A nanobody that grips this target has to cover a greasy patch and cope with the charges around it. The target is a DsbA family protein from an unclassified Streptomyces, and the patch lies mostly on its helices. Leu116, Leu117 and Val118 sit beside Ala121 and Ala124, while Arg114, Asp120, Glu125 and Arg44 bring charge to the same small area. A good binder needs oily side chains that fit the patch, and polar ones only where they have a partner. Everything below, from the structures to the verdicts on each mutation, was computed; nothing was measured in a laboratory.

Target sequence: MTDTSTPVVLDVWCELQCPDCHTAMADLRALRERYGAALDIRFRHFPLAKHQHAQAAAQAYEEAHAQGKGQAYAEAVLARTAELADRGEPVLVETAAELGLDADEVDTALIDGRHLLVVDADVAEGKAIGVTGTPTYVIGDELLDGSKTQEGLRERIEETADRLLA

Starting nanobody: QVQLQESGGGLVQAGGSLRLSCAASGYTESIPITGWYRQAPGKEREFVAAIKRSGSTVYADSVKGRFTISRDNAKNTVYLQMNSLKPEDTAVYYCAAYADDGPIDLYWGQGTQVTVSS

In silico complex, binder last:
Amino acid sequence: MTDTSTPVVLDVWCELQCPDCHTAMADLRALRERYGAALDIRFRHFPLAKHQHAQAAAQAYEEAHAQGKGQAYAEAVLARTAELADRGEPVLVETAAELGLDADEVDTALIDGRHLLVVDADVAEGKAIGVTGTPTYVIGDELLDGSKTQEGLRERIEETADRLLA
Amino acid sequence: QVQLQESGGGLVQAGGSLRLSCAASGYTESIPITGWYRQAPGKEREFVAAIKRSGSTVYADSVKGRFTISRDNAKNTVYLQMNSLKPEDTAVYYCAAYADDGPIDLYWGQGTQVTVSS
């Protein structure tokens, strides 16, 4: 008998100009280390209107992800949220270059808008399921709003993941 | 290498209905998401609705409950059923297709005018 398990999905609704999303990166790294392939952590876009460069950062992320370094790119941009707020799109392109990505292609993607629909579809989905701030975690039937507090949320994610994988 | 052709626009009275079509041709197997945008004169283009290859649908708040996006896979055609139309729905409607055929591109149709009279 072959027992094939479907991974548990964790959707993380985030945007790359948000300091709370930066704070969340340590928990996401710990979750990846604990669950490996059993927990499929998906980055879902929810650029907040109040953050001038969050939309562009979401599109740059999609290009970095297509080049194979989405996770590293998200973490690197989130480490520079104040700089991103001050300098805008050059930070997105410089971060790609520092990670060894094709930064010219990232710059081109921001100009030609190739990732616009993917980002807009995420935002519409997030609104439909009740996302109002970032980070917001969705696992199983639970929506956990980390924009209010991150206290205890990793533990609740772990409890839910353990239950669904049992 | 994807081409999109919209049709079904026109003039309609407030409260009326229209059905837009977006026929895709070319390398259509590479399209995981198709959607609709609209642009009124003097305004920025705005997202309206999208349908994923999985069949999942999403909508902008301004059209939720009035518009329905659907797909006929045999015809490679995506539809936007627009009910309870309001004058503020007046715009050029554009079909857009996100294609991942190695290079990632967003393809656009040429647009179809929808005019809703008071």
């Amino acid at each position: 008998m072959t027992d094939t398990s479907t991974p548990v999905v964790l959707d993380v609704w985030c945007e790359l100009q948000c300091p709370d999303c930066h704070t969340a990166m340590a928990d996401l790294r710990a979750l990846r280390e604990r669950y490996g392939a059993a927990l499929d952590i998906r980055f879902r876009h929810f650029p907040l209107a109040k953050h001038q460069h969050a939309q562009a950062a979401a599109q740059a992320y999609e290009e970095a992800h297509a080049q194979g370094k989405g996770q590293a790119y998200a973490e690197a941009v989130l480490a520079r949220t104040a700089e991103l707020a001050d300098r805008g799109e050059p930070v997105l392109v410089e971060t790609a270059a520092e990670l060894g990505l094709d930064a010219d292609e990232v710059d081109t993607a921001l100009i030609d808008g190739r990732h616009l629909l993917v980002v807009d579809a995420d935002v519409a989905e997030g609104k439909a399921i009740g996302v109002t701030g970032t980070p917001t975690y969705v696992i199983g039937d639970e929506l956990l709003d980390g924009s209010k507090t991150q206290e205890g949320l990793r533990e609740r994610i772990e409890e839910t993941a353990d239950r669904l994988l049992a | 290498q994807v081409q999109l052709q919209e049709s079904g626009g026109g003039l309609v009275q407030a409260g009326g209905s229209l059905r837009l079509s977006c026929a895709a041709s070319g390398y259509t197997e590479s399209i995981p998401i198709t959607g609709w945008y609209r642009q009124a004169p003097g305004k920025e283009r705005e997202f309206v609705a999208a349908i994923k290859r999985s069949g999942s649908t999403v909508y902008a708040d301004s059209v939720k409950g009035r518009f329905t996006i659907s797909r006929d896979n045999a015809k490679n055609t995506v539809y936007l059923q627009m009910n309870s139309l309001k004058p503020e729905d007046t715009a050029v409607y554009y079909c857009a297709a996100y294609a991942d055929d190695g290079p990632i591109d967003l393809y656009w149709g040429q647009g179809t005018q929808v005019t809703v009279s008071s």

Residues are numbered sequentially along each chain, not by an antibody scheme. In the starting model, the binder's Ile33 (CDR1) rests on target Leu117 and Val118, and Leu106 (CDR3) on Arg114 and Leu117. Ile104 covers Arg114 and His115, and Tyr98 covers Val118. From the framework, Tyr37 and Phe47 reach Leu117 and Asp120, with Tyr37 also hydrogen bonding to Asp120. In CDR2, Val58 lies against Ala121, Ala124 and Glu125, and Lys52 forms a salt bridge with Glu125, although its positive charge is also close to that of Arg44. Each step below tried one mutation on the running best, the strongest design so far by prediction.

The first step changed Leu106 to Gln, in CDR3. The variant is predicted to bind far worse, so the starting design remained the running best. Leu106 had packed against the target's Arg114 and Leu117. Gln106 kept both contacts and even gained a hydrogen bond to the backbone of Leu117, while the binder's Ile104 lost its packing on Arg114. A likely reason is that a polar side chain pays a price for sitting against an oily leucine, which one hydrogen bond did not repay.

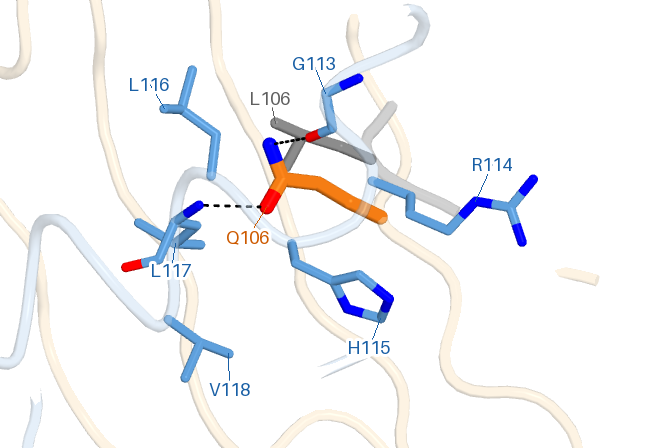
Leu106 to Gln in close-up, with the old side chain in gray, the new one in orange and target residues including Arg114, Leu117 and Val118 in blue. Here and below, any dashes link polar atoms that lie close in one sampled model; a bond that most other predictions lack is treated as absent in the text.

The next step returned to the same position with Leu106 to Ala. It too comes out far behind in the prediction, and the running best was unchanged. Ala106 still met Arg114 but no longer reached Leu117, and the binder's Ile33 lost its contact with Val118. Alanine is oily but short, so the loss probably reflects missing bulk.

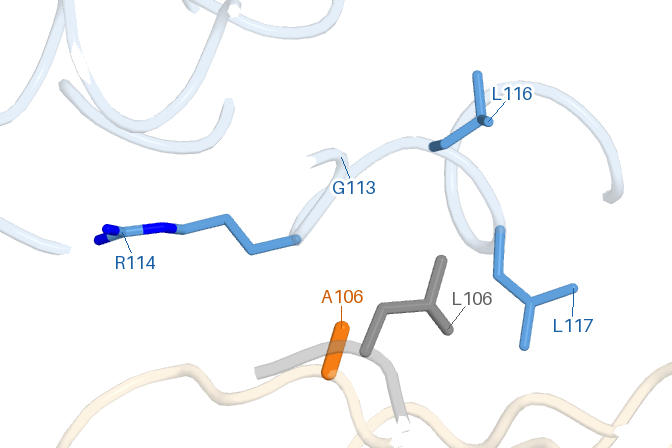
Leu106 to Ala in close-up, with target residues Arg114, Leu116 and Leu117.

The third step made Asp105 to Glu, also in CDR3. This variant is expected to be a stronger binder, and it became the new running best. Asp105 had only grazed the target's Arg114, and Glu105 did no more than that. Both side chains carry a negative charge, which should suit a site near an arginine, but that was already true of aspartate. The contacts do not show why the longer side chain did better.

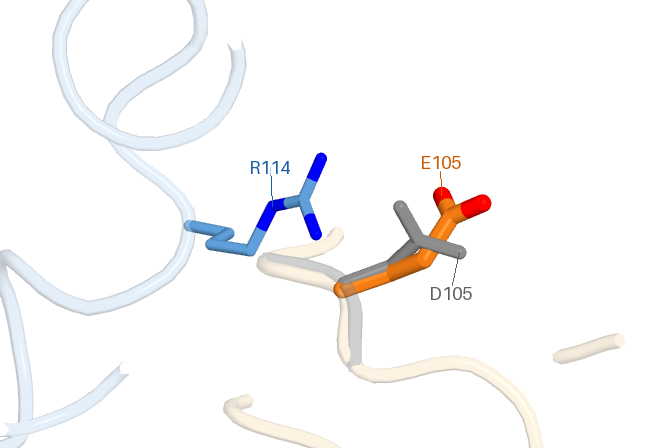
Asp105 to Glu in close-up, beside target residue Arg114.

Step four took Ala50, in CDR2, to Pro. The result is predicted to bind far worse, and the mutation was dropped. Ala50 had lightly touched Leu117 and Ala121 on the target. With proline there, the model gave no trustworthy placement of the binder, so there are no new contacts to compare. Proline restricts the backbone, and that may have disturbed the loop.

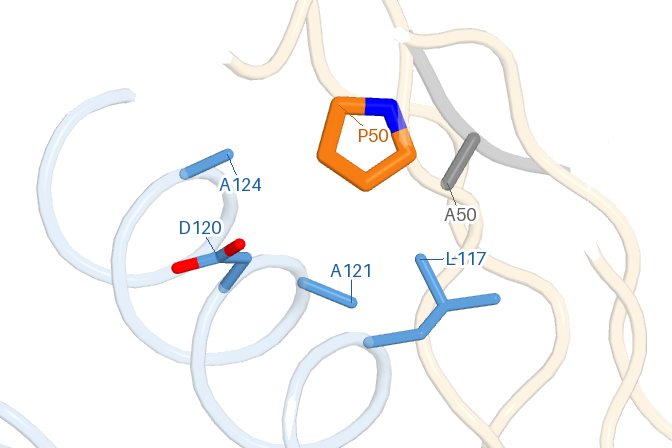
Ala50 to Pro, with the variant laid onto the earlier design's pose near target residues Leu117, Asp120, Ala121 and Ala124.

Step five replaced Tyr98, in CDR3, with Phe. It comes out behind in the prediction, by a clear but not drastic margin, and Tyr98 stayed. In the running best, Tyr98 packed on the target's Arg114 and Val118; Phe98 held on to Val118 alone. The two side chains differ only by a hydroxyl group. The contact with Arg114 is the visible loss, but whether it caused the drop is uncertain.

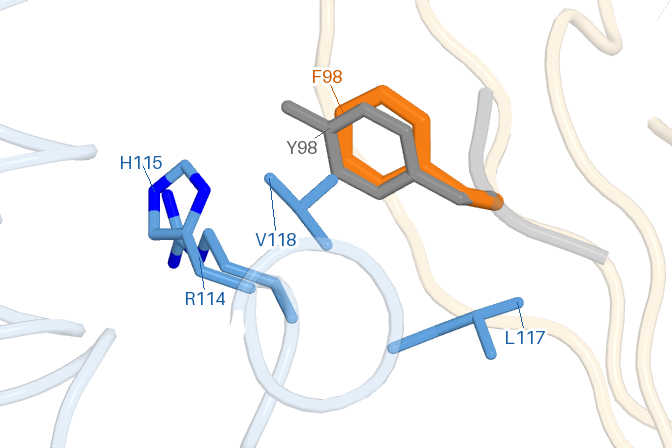
Tyr98 to Phe in close-up, with target residues Arg114, His115, Leu117 and Val118.

Step six changed Ala96 to Val, near the start of CDR3. The prediction puts it level with the running best, which was kept. Ala96 had just brushed the target's Leu117, whereas the bulkier Val96 packed against it properly. More oily contact would normally be welcome, yet it brought no expected gain, and the contacts do not say what offset it.

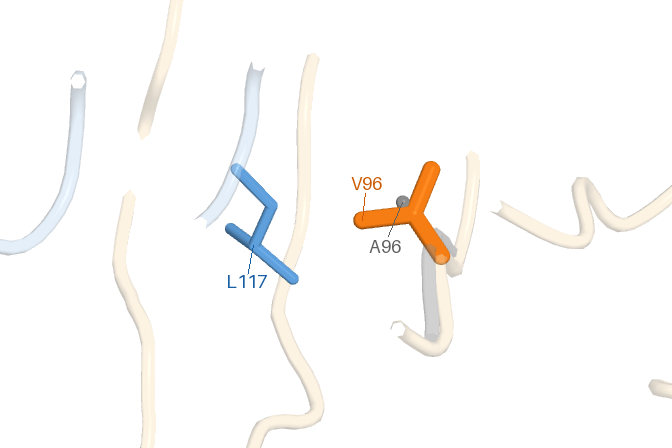
Ala96 to Val in close-up, with target residue Leu117.

Step seven changed Tyr59 to Ile, in CDR2. This one is predicted to bind about as well as before, so it was not carried forward. Tyr59 had skimmed the target's Ala124, and so did Ile59. With so little contact on either side of the change, the position probably lies too far out for the swap to matter much.

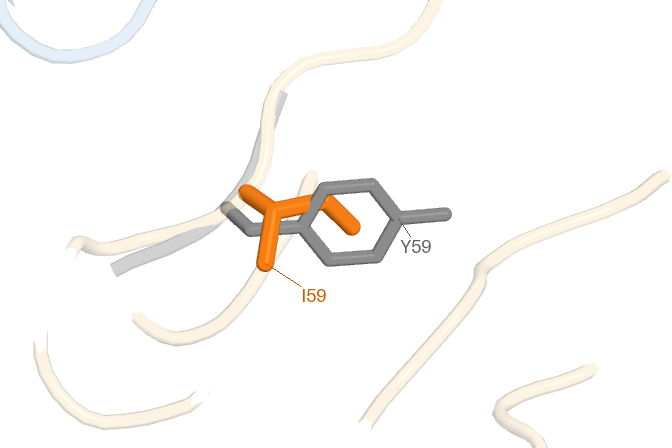
Tyr59 to Ile in close-up, with no target residue close enough to be drawn.

Step eight trimmed a neighbor in CDR2, Val58 to Ala. The variant is expected to be a weaker binder, and the running best stood. Val58 had lain against the target's Ala121, Ala124 and Glu125; Ala58 kept the last two and lost Ala121. The smaller side chain probably covers too little of this shallow, alanine-lined surface.

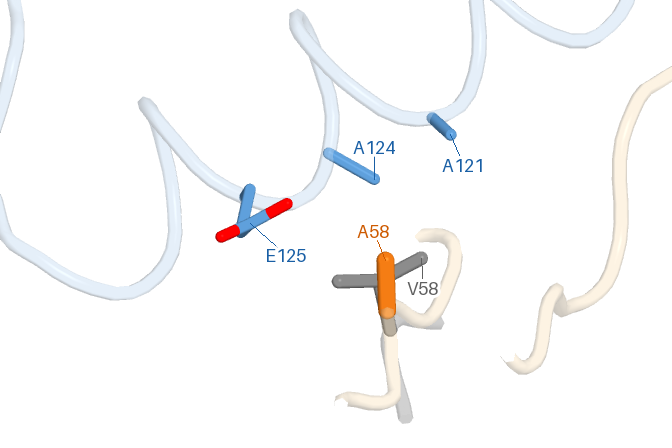
Val58 to Ala in close-up, with target residues Ala121, Ala124 and Glu125.

Step nine moved to CDR1 with Ile33 to Tyr. It falls far behind in the prediction and was set aside. Ile33 had packed on the target's Leu117 and Val118. For Tyr33 the model could not settle on a believable arrangement, so its contacts cannot be read. A bulky ring with a polar hydroxyl may simply not fit where isoleucine did.

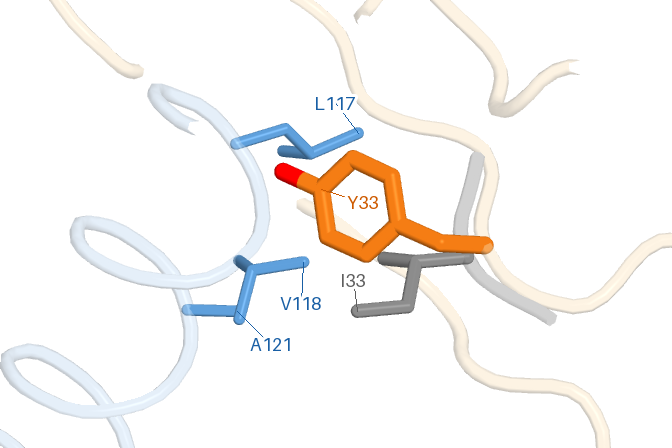
Ile33 to Tyr, with the variant laid onto the earlier design's pose near target residues Leu117, Val118 and Ala121.

Step ten tested Gly35 to Ser, at the end of CDR1. Here too the predicted binding is much worse, and glycine was retained. Gly35 had only a slight contact with the target's Leu117, and the serine variant produced no reliable pose. Glycine has no side chain, so even a small addition may crowd this spot.

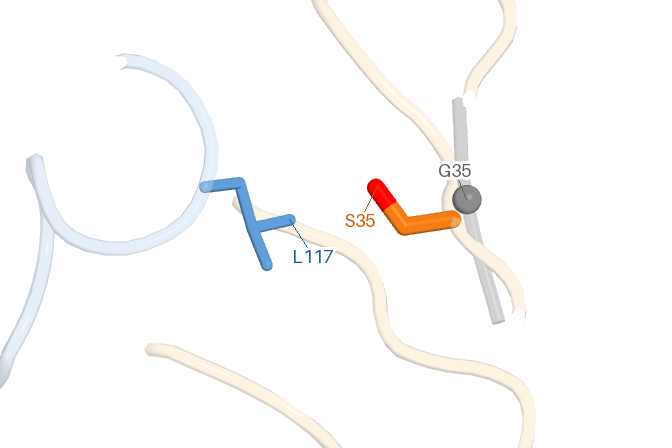
Gly35 to Ser in close-up, with target residue Leu117.

Step eleven swapped Asp101, in CDR3, for Ile. The variant comes out ahead in the prediction and became the new running best, now carrying both Glu105 and Ile101. Neither the old aspartate nor the new isoleucine made a steady contact with the target. The swap removes a negative charge and adds an oily side chain, but the direct contacts offer no explanation for the gain.

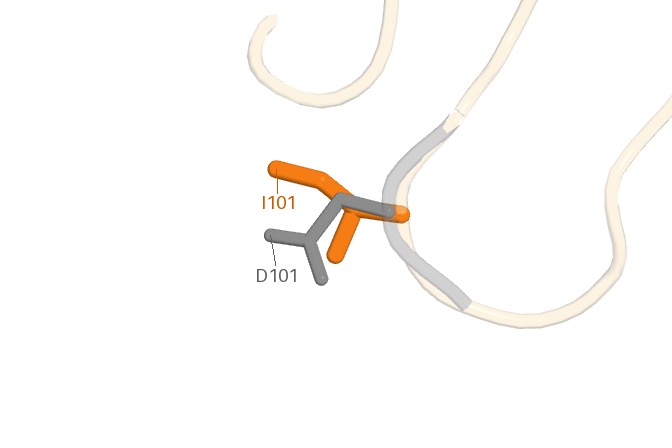
Asp101 to Ile in close-up, with no target residue close enough to be drawn.

Step twelve went back to CDR1 with Ile33 to Leu. Its predicted binding is about the same, so isoleucine stayed. Leu33 kept Leu117 and Val118 on the target and added Ala121, while the binder's Tyr98 lost its packing on Arg114. The two side chains are equally oily and similar in size, which fits the even result.

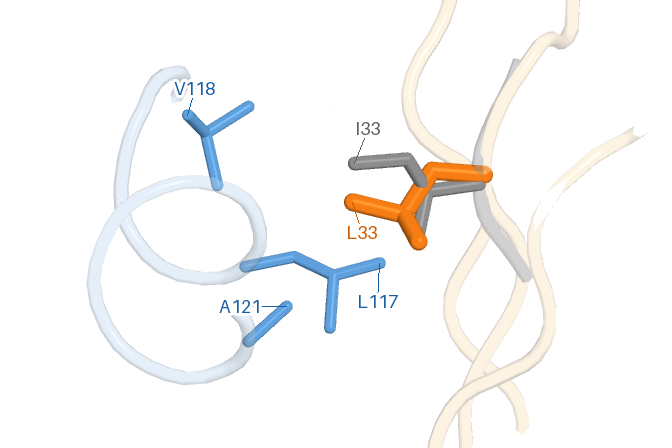
Ile33 to Leu in close-up, with target residues Leu117, Val118 and Ala121.

Step thirteen changed Tyr98 to Met. No real difference is predicted, and the running best was kept. In that design Tyr98 packed on the target's Arg114, His115, Leu117 and Val118, a wider footprint than in the starting model. Met98 held only Val118, and Ile33 lost its own contact with Val118. In return, the backbone of the binder's Ile104 gained a hydrogen bond to Arg114, which may have made up some of the loss.

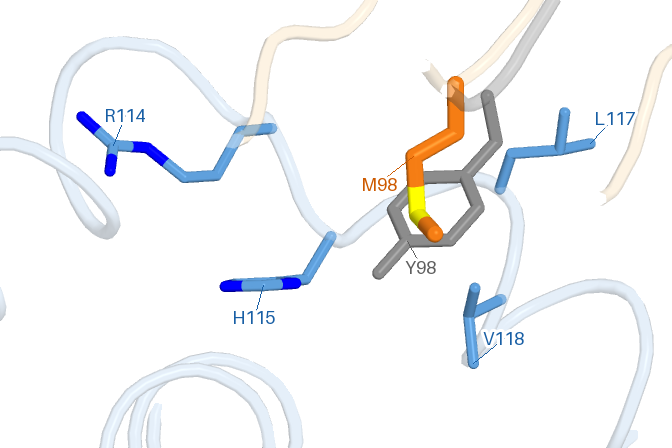
Tyr98 to Met in close-up, with target residues Arg114, His115, Leu117 and Val118.

Step fourteen tried Ile33 to Ser. The prediction is far worse, and the mutation was rejected. Ile33's packing on Leu117 and Val118 could not be compared with anything new, because the model found no dependable pose for the variant. Serine is small and polar, probably a poor stand-in beside two oily target residues.

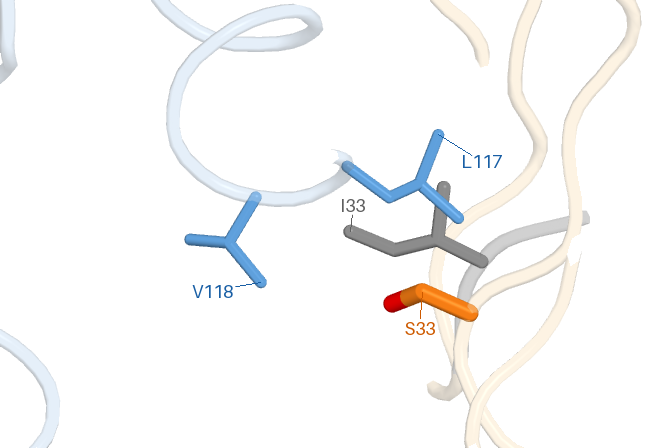
Ile33 to Ser in close-up, with target residues Leu117 and Val118.

Step fifteen repeated Tyr98 to Phe, this time with Ile101 in place. It is now predicted to bind about as well as the running best, which did not change. Phe98 again kept only Val118, giving up Arg114, His115 and Leu117. The same swap had looked worse before Ile101 arrived, so its effect may depend on the rest of the loop, and the contact losses alone do not predict it.

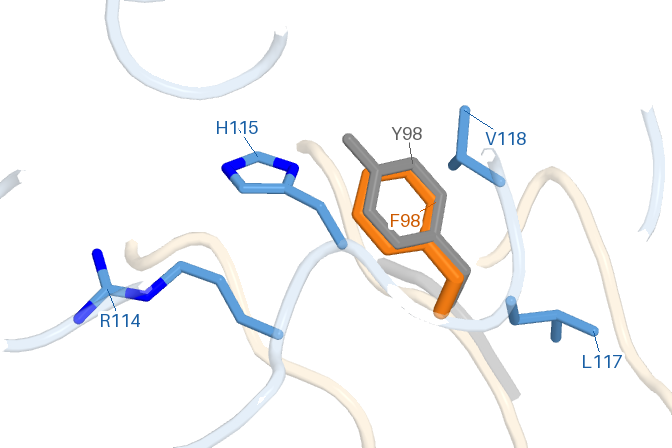
Tyr98 to Phe in the later design, with target residues Arg114, His115, Leu117 and Val118.

Step sixteen changed Gly35 to Ala. It is expected to be a far weaker binder, and glycine stayed once more. Ala35 did pack on the target's Leu117, but the binder's Phe47 lost its own contact with that leucine. The added methyl group probably takes up room that Phe47 needs.

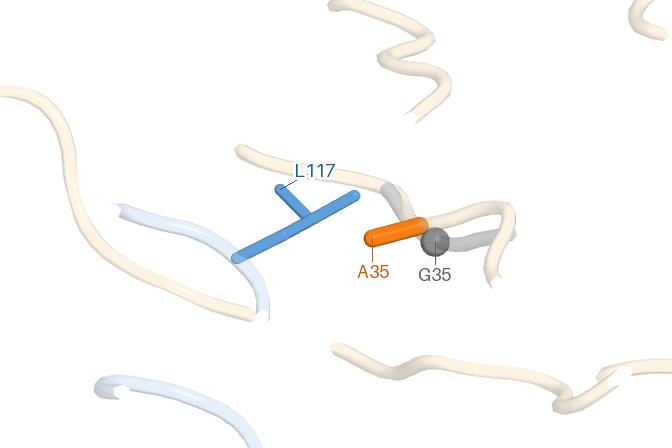
Gly35 to Ala in close-up, with target residue Leu117.

The overall best is therefore the starting nanobody with two mutations, Asp105 to Glu and Asp101 to Ile, and it is predicted to bind better than the original. Its modelled contacts match those of the start, except that Tyr98 now spreads over Arg114, His115, Leu117 and Val118.

Final design: QVQLQESGGGLVQAGGSLRLSCAASGYTESIPITGWYRQAPGKEREFVAAIKRSGSTVYADSVKGRFTISRDNAKNTVYLQMNSLKPEDTAVYYCAAYADIGPIELYWGQGTQVTVSS

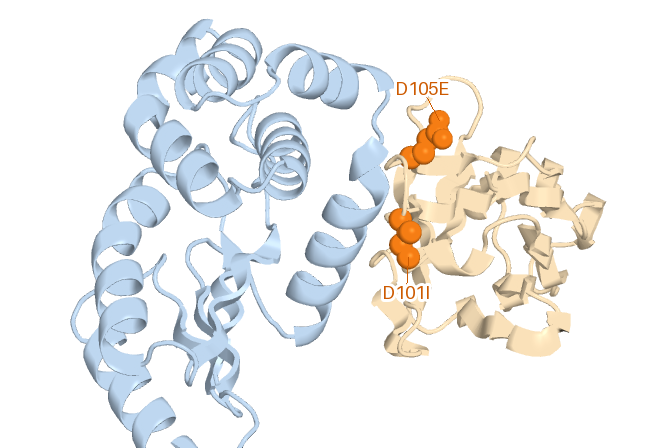
The whole final complex, with the target in pale blue, the binder in pale orange and the side chains that differ from the start as orange spheres.

What the predictions favor at this site is an oily, well-fitted core around Leu117. Position 33 wants a branched, purely oily side chain: isoleucine and leucine came out level, while tyrosine and serine fell far behind. Position 106 wants leucine's bulk as well as its oiliness, since neither glutamine nor alanine could replace it. Position 58 favors valine over alanine against Ala121 and its neighbors. Position 35 should stay glycine, because even one methyl group was costly, and proline is best avoided at position 50.

Position 98 is more forgiving. Tyrosine was never beaten, but phenylalanine looked worse in one design and equal in another, and methionine also came out equal. Extra bulk at 96 and a swap at 59 changed little. Glutamate at 105 and isoleucine at 101 are both favored, though the contacts explain neither, so they are better taken as leads than as rules. Tyr37, Phe47, Lys52 and Ile104 were never varied; their contacts with Asp120, Leu117, Glu125 and Arg114 are reasons to keep them, not proof that they are the best choices.